# Tuning a minibinder against SecB

The target is the protein-export chaperone SecB from Alphaproteobacteria: MDEQDNLSITGNAPLENGEDTMPAAGLISQYIKDLSFENPNAPAIFQNPAAPAIDVQFNIGAAQVGEEVHEVTLKIEVRADAEGQTAFIVDLAYAGLFGLRNIPGEHVQPFLLGEAPRLLFPFARRVLADAVRDGGFPPLMLEPIDFAALYLQQSENQPQPTVSGFGQA

The starting design is a 71-residue minibinder: SARAVVRRHEDELRREGASPDTVEKFREKYESLRRKAEEEGVEDPDEFIIRMISFYYRLFLYEVRAARRRQ

Co-folded model of the target and the binder:
């Protein structure tokens, strides 16, 4: 029962070994935290021949939810407009629980805000593509994301959305 | 191995125009990750260290290329 198999009901394989000093991080579980899809001009919008202009915004957050467990949330907001009409709006918060063990402190944020979102992105992309397809539009396949660039933008600038001073936010 | 991955990334950064200081800063990220494993005498660190070094390589490469574009 309590032998060295160290069964964990929260994961697939238990974490164990005699190398307690080794850095380790793993995805424990992942889930949709929030998903909304709006199709405000259906059915008329389906007669509009213009290809929609797509705007995508990303935001990444992390919160500690246990002693060695963090929730990473990849937020993706998509707006599609065709000739001044909203085609669709999608808001997705896709999350994963990550266990971190023996990680030197200077690497915790780079993992949680850079690498973890990269690991979650393929799944989030599928959720978005499915939602857009089910909304009656061609599937939206997001291009590969430069998560290094995104990480630098967020870490450098812990968002100052409305106080940039360049006329408007 | 992680050491082989680090060496390859250092060479790639140099080919992209990274300064010796930039390459040294990249190597410091690896050594910081590996310090605990080195204290235990582990030669080949686990998958996490390799994954993080690959992430840091992408960070450093992005900044090296961005600096070149400003020229």

The site on SecB is mostly helical. One stretch runs from Glu106 to Arg118, with Pro110, Phe111 and Gly114 forming a nonpolar patch between charged residues. Another supplies Ala148, Ala149, Tyr151 and Leu152. Around the edges lie target Ala24, Ala25, Asn102 to Pro104, and Asp146. The binder lays its third helix across this surface, while its second helix reaches target Glu106 and His107.

All the structures and binding effects described here are predicted by computation, and none has been measured. Each design adds mutations to the template, meaning the best design so far, and is compared with it. Mutations always refer to the binder.

Design 1. A37V with F48V gives a poorer predicted binder, and no reliable pose emerges. In the template, Ala37 on helix 2 touches target Met22, while Phe48 on helix 3 spreads across target Pro23, Ala24, Ala25, Ile103 and Phe111. Valine is probably too short to fill in for that ring, although either mutation could be responsible.

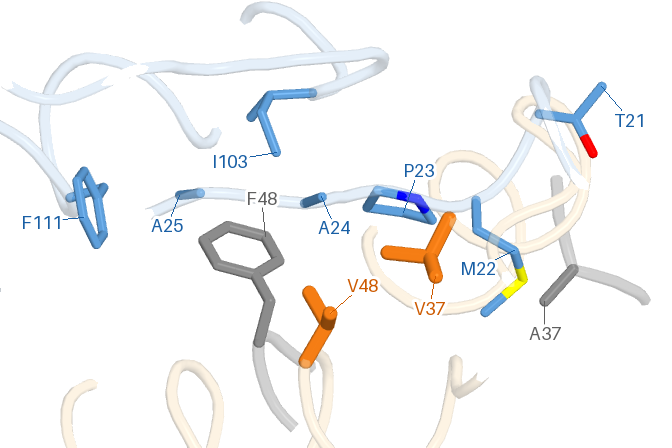
F48V and A37V overlaid on the template's pose near target Met22, Ala24, Ile103 and Phe111, with old side chains in gray, new ones in orange and target residues in blue. These views use one predicted model apiece and draw its polar contacts as dashes; the text goes by what most predictions agree on, which may be fewer bonds.

Design 2. R51Q is expected to reduce affinity. Arg51, on helix 3, forms a salt bridge with target Glu115 and also lies against Leu119. With glutamine, the complex cannot be modelled with confidence. A shorter, neutral, polar side chain may offer neither the charge pairing nor enough nonpolar surface to replace it.

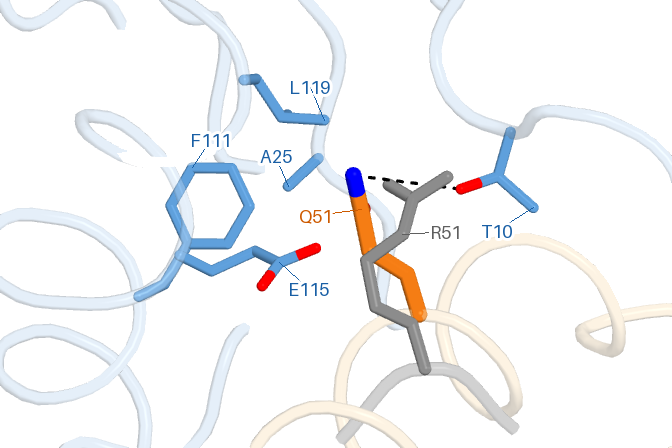
R51Q beside target Phe111, Glu115 and Leu119.

Design 3. Y62H is predicted to be beneficial. Tyr62, late in helix 3, rests against target Ala149 and Leu152. Histidine keeps those contacts, adds Ala148 and makes a hydrogen bond to target Asp146. The smaller ring seems to suit a spot where nonpolar surface meets an acidic side chain, even though binder Glu63 lets go of Leu152. This design becomes the template.

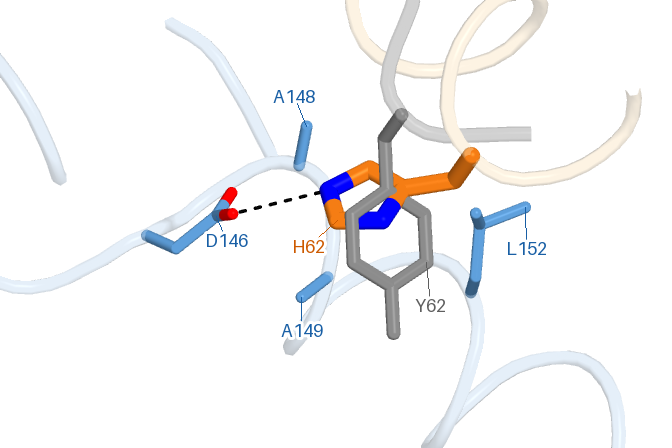
Y62H among target Asp146, Ala148, Ala149 and Leu152.

Design 4. Combining E47A and L59M is expected to reduce affinity sharply, and leaves no trustworthy pose. Both positions are on helix 3. Leu59 nestles against target Ala148, Tyr151 and Leu152, whereas Glu47 has no lasting contact with SecB. A changed fit at 59 is the more visible suspect, but this pair alone cannot separate the two effects.

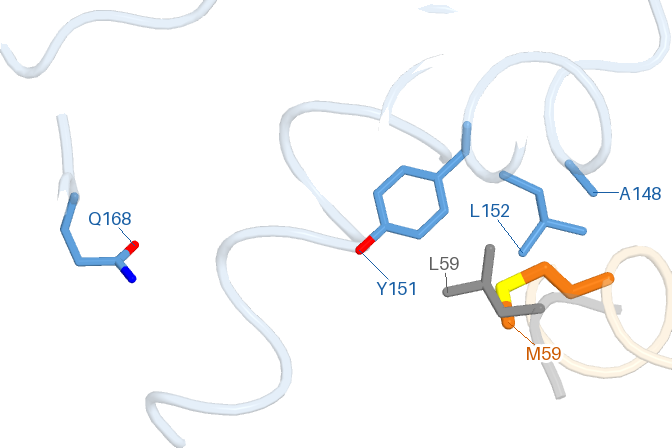
L59M near target Ala148, Tyr151 and Leu152.

Design 5. E40M, R58G, F60D and E63L together make a much poorer predicted binder, with no dependable placement on the target. In the template, Glu40 touches target Thr21 and sits near the like-charged Glu19, and Glu63 is similarly close to target Glu156. Arg58 only grazes target Ala148, and Phe60 makes no consistent contact. Removing those repulsions looks attractive, but a glycine within helix 3 and an aspartate in place of a large hydrophobic residue could both unsettle the fold.

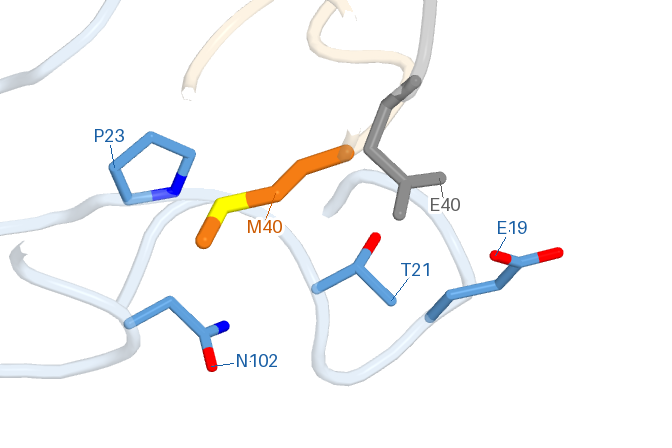
E40M near target Glu19, Thr21, Pro23 and Asn102.

Design 6. On its own, L59M is predicted to be deleterious. Methionine still reaches target Tyr151 and Leu152 but loses leucine's contact with Ala148, so the branched side chain may fit this patch more snugly. The setback is smaller than in design 4, which suggests that E47A added to the damage there.

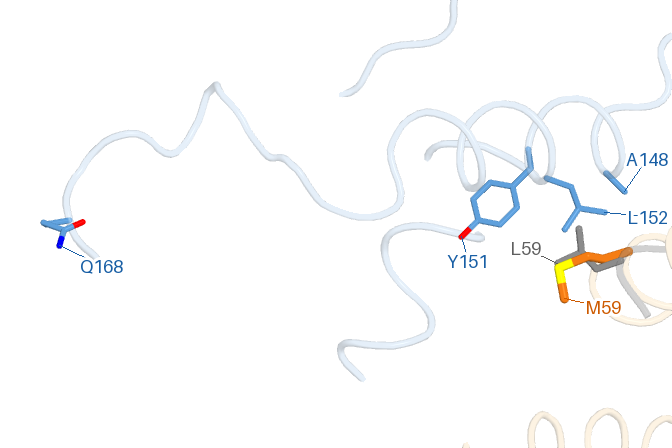
L59M with target Ala148, Tyr151 and Leu152.

Design 7. Pairing D44L with L59M is expected to enhance affinity. Asp44, in the loop before helix 3, had no stable partner, but leucine settles against target Pro104. Met59 again touches only Tyr151 and Leu152. The pose also shifts: binder Lys36 meets Pro104, Val42 trades target Met22 for Asn102, and Glu63 regains Leu152, while Glu40 leaves Thr21 and Phe48 leaves Pro23. Since L59M alone was unfavorable, the credit points to D44L, which plausibly gives the loop a nonpolar foothold on the proline ring. Both mutations pass into the new template.

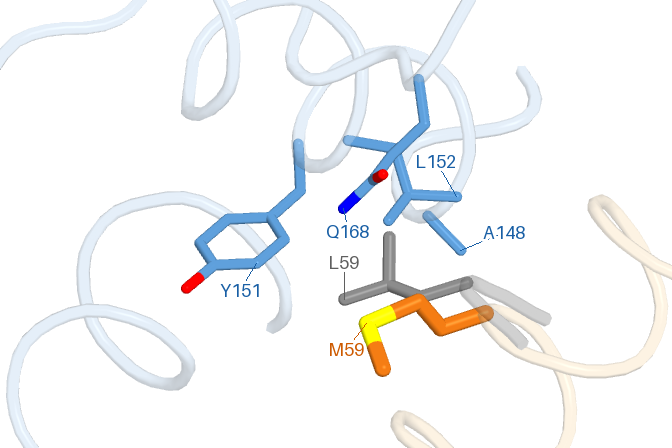
L59M alongside target Ala148, Tyr151 and Leu152.

Design 8. The set L33T, E47H, F48M and R51M is predicted to be strongly deleterious. No convincing pose remains, so only the old contacts can guide us. Leu33 leans on target His107, Glu47 brushes Leu7 and Ser8, Phe48 covers the pocket around Ile103 and Phe111, and Arg51 pairs with Glu115. Shrinking Leu33 and removing the ring at 48 could both cost packing, but no single mutation can be blamed.

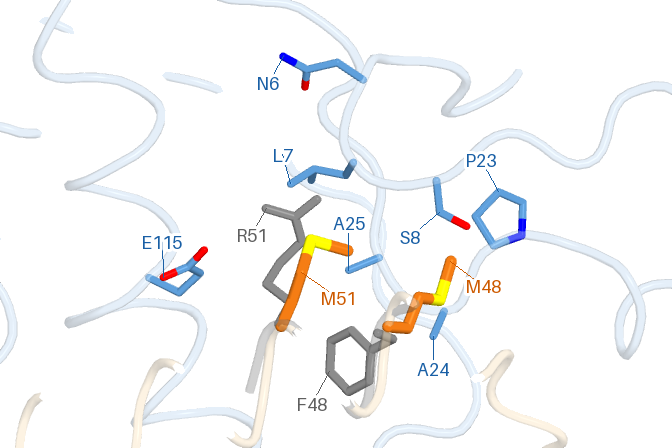
R51M and F48M overlaid on the template's pose near target Leu7, Ala24, Ala25 and Glu115.

Design 9. With Y56E and H62A, predicted affinity falls steeply and the pose becomes uncertain. Tyr56, in the middle of helix 3, hydrogen bonds to target His107 and lies against Pro110. Glutamate takes away that aromatic surface and brings a negative charge toward target Glu106. Alanine at 62, meanwhile, cannot bond to Asp146 and offers little to Ala149 or Leu152. Either change could account for the result.

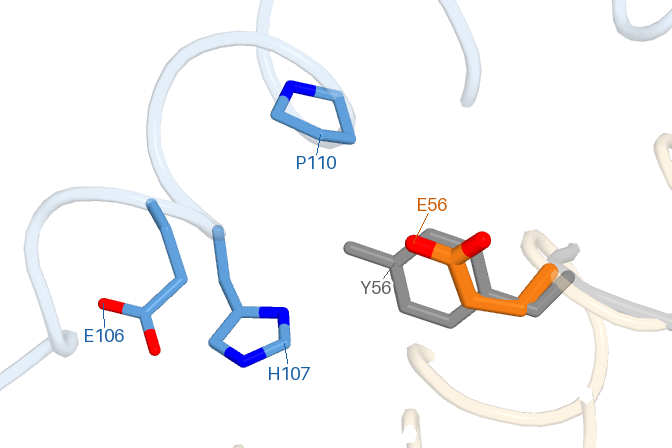
Y56E overlaid on the template's pose beside target Glu106, His107 and Pro110.

Design 10. E47T yields a poorer predicted binder. Glu47 makes only glancing contact with target Leu7 and Ser8, and threonine has no steady contact at all. So small a difference explains little. Glutamate may instead help stabilize the start of helix 3, which would also fit the apparent cost of E47A in design 4.

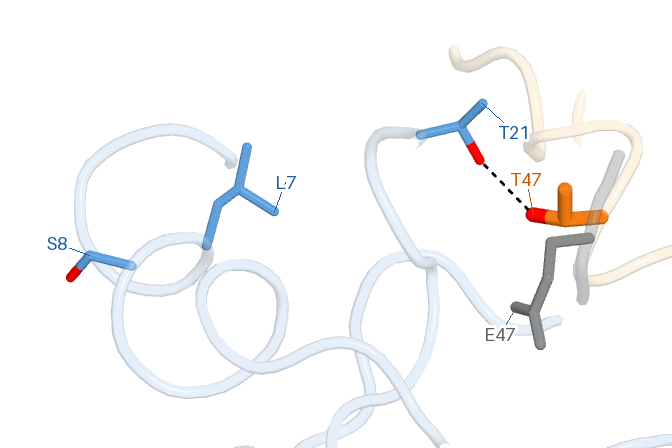
E47T near target Leu7, Ser8 and Thr21.

Design 11. K36W plus F55L is expected to reduce affinity substantially, and the binder has no well-defined pose. Lys36 lies along target Pro104, where tryptophan may be too bulky. Phe55 occupies the center of the interface, linking target Pro110 and Gly114 with Ala148 and Tyr151. Glycine leaves room for a flat ring to come close to the target backbone, and leucine may fill that space less well. The two effects cannot be told apart here.

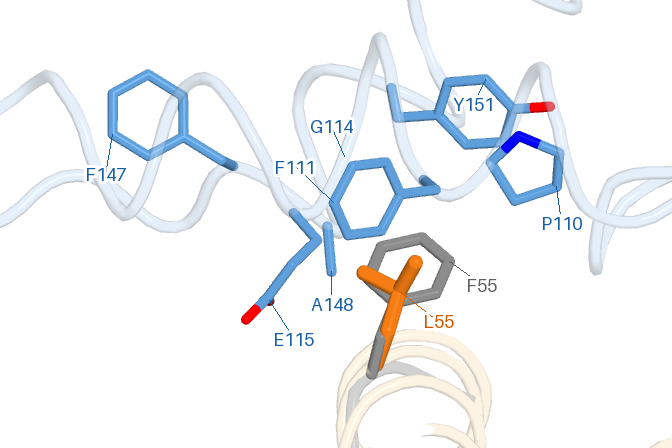
F55L among target Pro110, Gly114, Ala148 and Tyr151.

Design 12. F60Y makes a far poorer predicted binder. Neither ring at this helix 3 position holds a contact with SecB. Elsewhere, binder Pro45 gains target Pro23 and Phe48 loses Ala24, modest changes for so large an effect. Perhaps the added hydroxyl disturbs the binder's own packing.

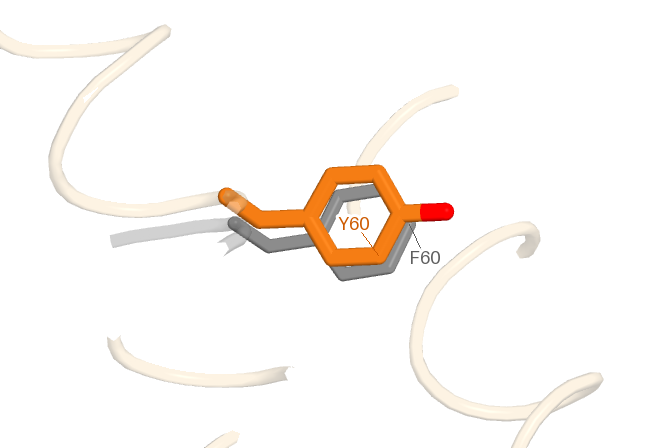
F60Y, with no target residue close enough to be drawn.

Design 13. E40Q and S54N are together predicted to be highly deleterious. Neither original residue has a regular partner on the target. Gln40, on helix 2, just skims target Asn102, and Asn54, on helix 3, stays out of contact. Binder Phe48 again loses Ala24, but the contacts give no clear account of such a large drop.

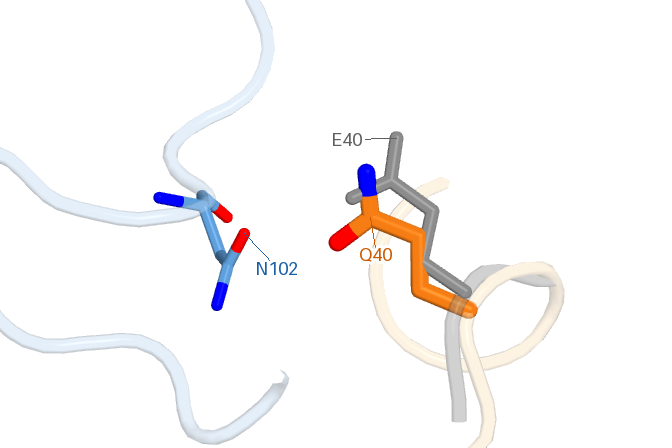
E40Q beside target Asn102, with the template overlaid on the new pose.

Design 14. Introducing K29R, L33D, R51N and F55Y is expected to reduce affinity greatly, and no credible pose is found. Lys29 has only a faint contact with target His107, but the other positions are well engaged. Aspartate replaces Leu33's nonpolar contact with His107, asparagine gives up Arg51's reach and its salt bridge to Glu115, and tyrosine adds a hydroxyl to the ring over Pro110 and Gly114. All of these put polar groups where the template relies on packing, a plausible shared cause.

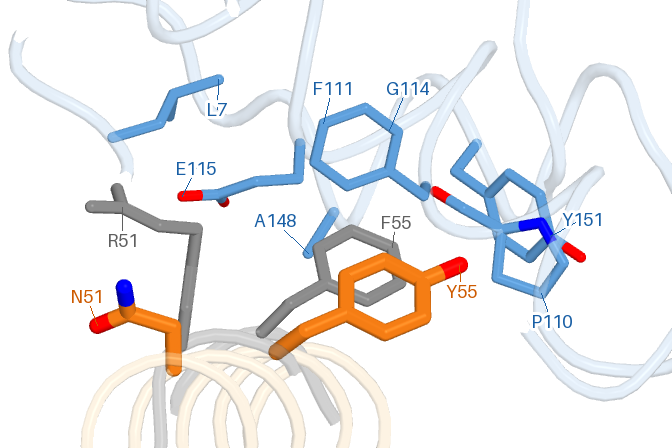
F55Y and R51N overlaid on the template's pose near target Pro110, Gly114, Glu115 and Tyr151.

Design 15. P45S, E47A, M59L and H62Y produce a much poorer predicted binder. Leu59 recovers target Ala148, but Tyr62 gives up the hydrogen bond to Asp146 while keeping Ala149 and Leu152. In the loop, Ser45 has only a trace of proline's contact with target Ala24, and binder Leu44 comes off Pro104. Ala47 no longer brushes Leu7 and Ser8. The features gained in designs 3 and 7 are both gone, which probably outweighs the recovery at 59.

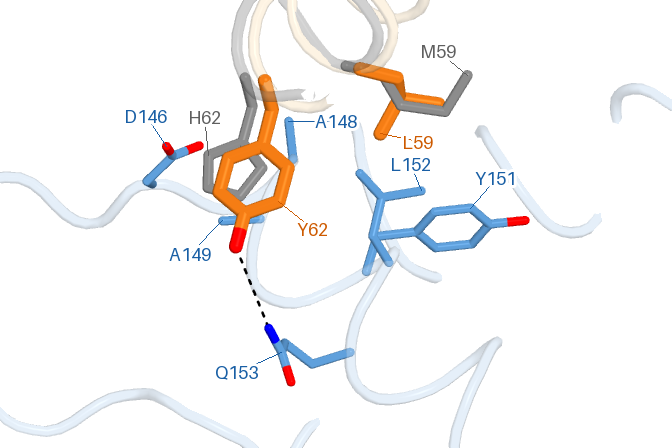
M59L and H62Y near target Asp146, Ala148, Ala149, Tyr151 and Leu152.

Design 16. For M52V with F55L, the prediction is a large loss of affinity and no settled pose. Met52 reaches from helix 3 to target Pro110 and Phe111, right beside the patch that Phe55 covers. Shrinking both probably hollows out the middle of the interface. F55L has now appeared in two unfavorable pairs, which is suggestive, although neither isolates it.

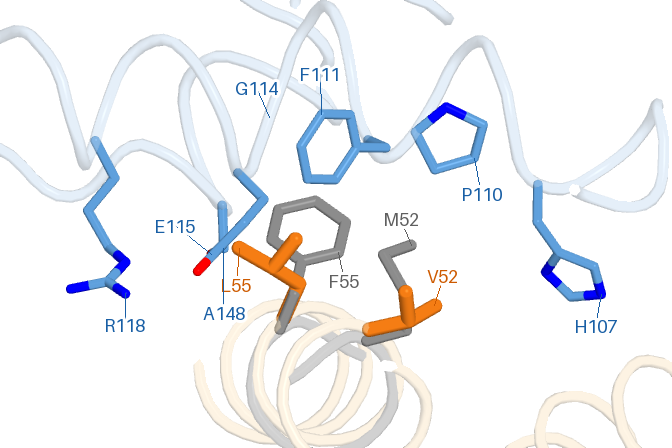
F55L and M52V overlaid on the template's pose near target Pro110, Phe111, Gly114 and Ala148.

Design 17. The loop mutations V42Y and P45L are predicted to be very deleterious. Tyrosine keeps valine's contact with target Asn102 and finds no new partner. Leu45 loses proline's contact with Ala24 and only grazes Met22. Proline's rigidity may help shape this loop, an idea consistent with design 15, though neither design changes it alone.

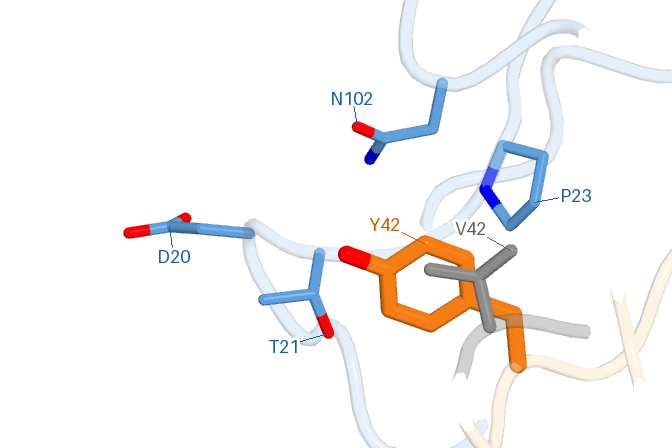
V42Y near target Asp20, Thr21, Pro23 and Asn102.

Design 18. K29H with H62E is expected to reduce affinity markedly. Position 29 keeps its marginal contact with target His107, and binder Pro45 picks up Pro23. The larger change is at 62, where glutamate retains Ala149 but loses Leu152 and the hydrogen bond to Asp146. It now places a negative charge next to that aspartate, making repulsion a likely contributor.

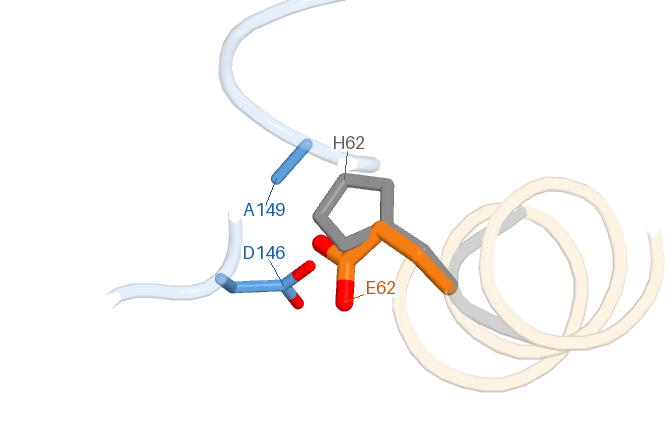
H62E beside target Asp146 and Ala149, with the template overlaid on the new pose.

Design 19. E38A, R51M, E63K and A66E together give a better predicted binder. Met51 gives up the salt bridge to target Glu115 but stays against that residue, adds Phe111, and removes a positive charge from the vicinity of target Arg118. Lys63 touches Leu152 as glutamate did, while positions 38 and 66 remain away from the target. A long nonpolar side chain at 51 may offer packing that the glutamine of design 2 could not. Still, R51M was also part of the unfavorable design 8, and the gain here cannot be assigned to one mutation. All four are kept.

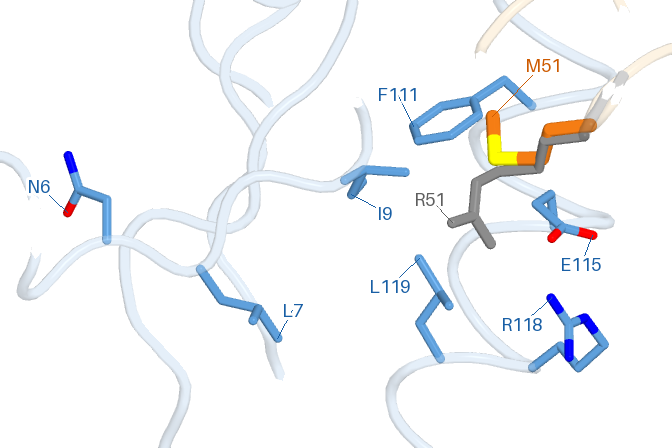
R51M among target Phe111, Glu115, Arg118 and Leu119.

Design 19 is the best overall. It carries E38A, D44L, R51M, L59M, Y62H, E63K and A66E, has a confidently modelled interface, and is a far better predicted binder than the starting design.

Its sequence is: SARAVVRRHEDELRREGASPDTVEKFREKYESLRRKAAEEGVELPDEFIIMMISFYYRMFLHKVREARRRQ

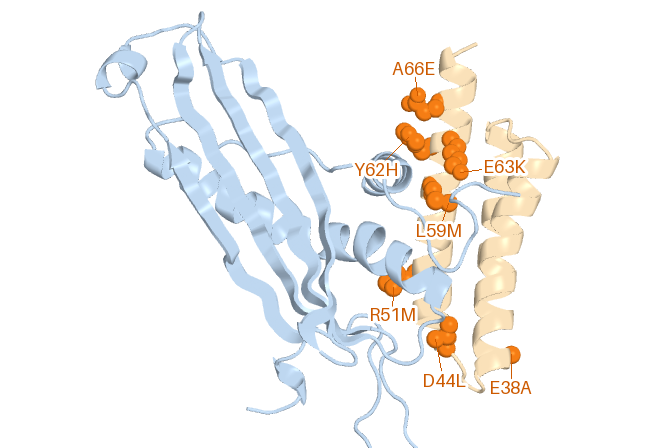
The final complex, with SecB in pale blue, the binder in pale orange and side chains that differ from the start as orange spheres.

## What this SecB site wants from a binder

The predictions favor a nonpolar face along helix 3. Binder Phe48 covers target Ala24, Ala25, Ile103 and Phe111, Met52 meets Pro110 and Phe111, and Phe55 spans the two helical stretches. Tyr56 combines packing with a hydrogen bond to His107, supported from helix 2 by Leu33 and by Ser32's bonds to Glu106 and His107. Every design that altered 33, 48, 52, 55 or 56 did worse, though always with several mutations at once.

At the edges, the models favor leucine at 44 against target Pro104, with Pro45 retained beside it. Position 51 appears to need a long side chain, arginine or methionine, and in the final model Arg58 supplies the salt bridge to Glu115. Position 59 wants a hydrophobic residue against Tyr151 and Leu152, with leucine ahead of methionine in the one direct comparison. Histidine is preferred at 62, against Ala149 and Leu152, although its hydrogen bond to Asp146 is not evident in the final model.

The predictions argue against smaller or more polar residues in the central patch, a short polar residue at 51, and an acid facing target Asp146. They also favor keeping Glu47 and Phe60, which have little or no contact with SecB yet cost predicted affinity when replaced by threonine and tyrosine, respectively.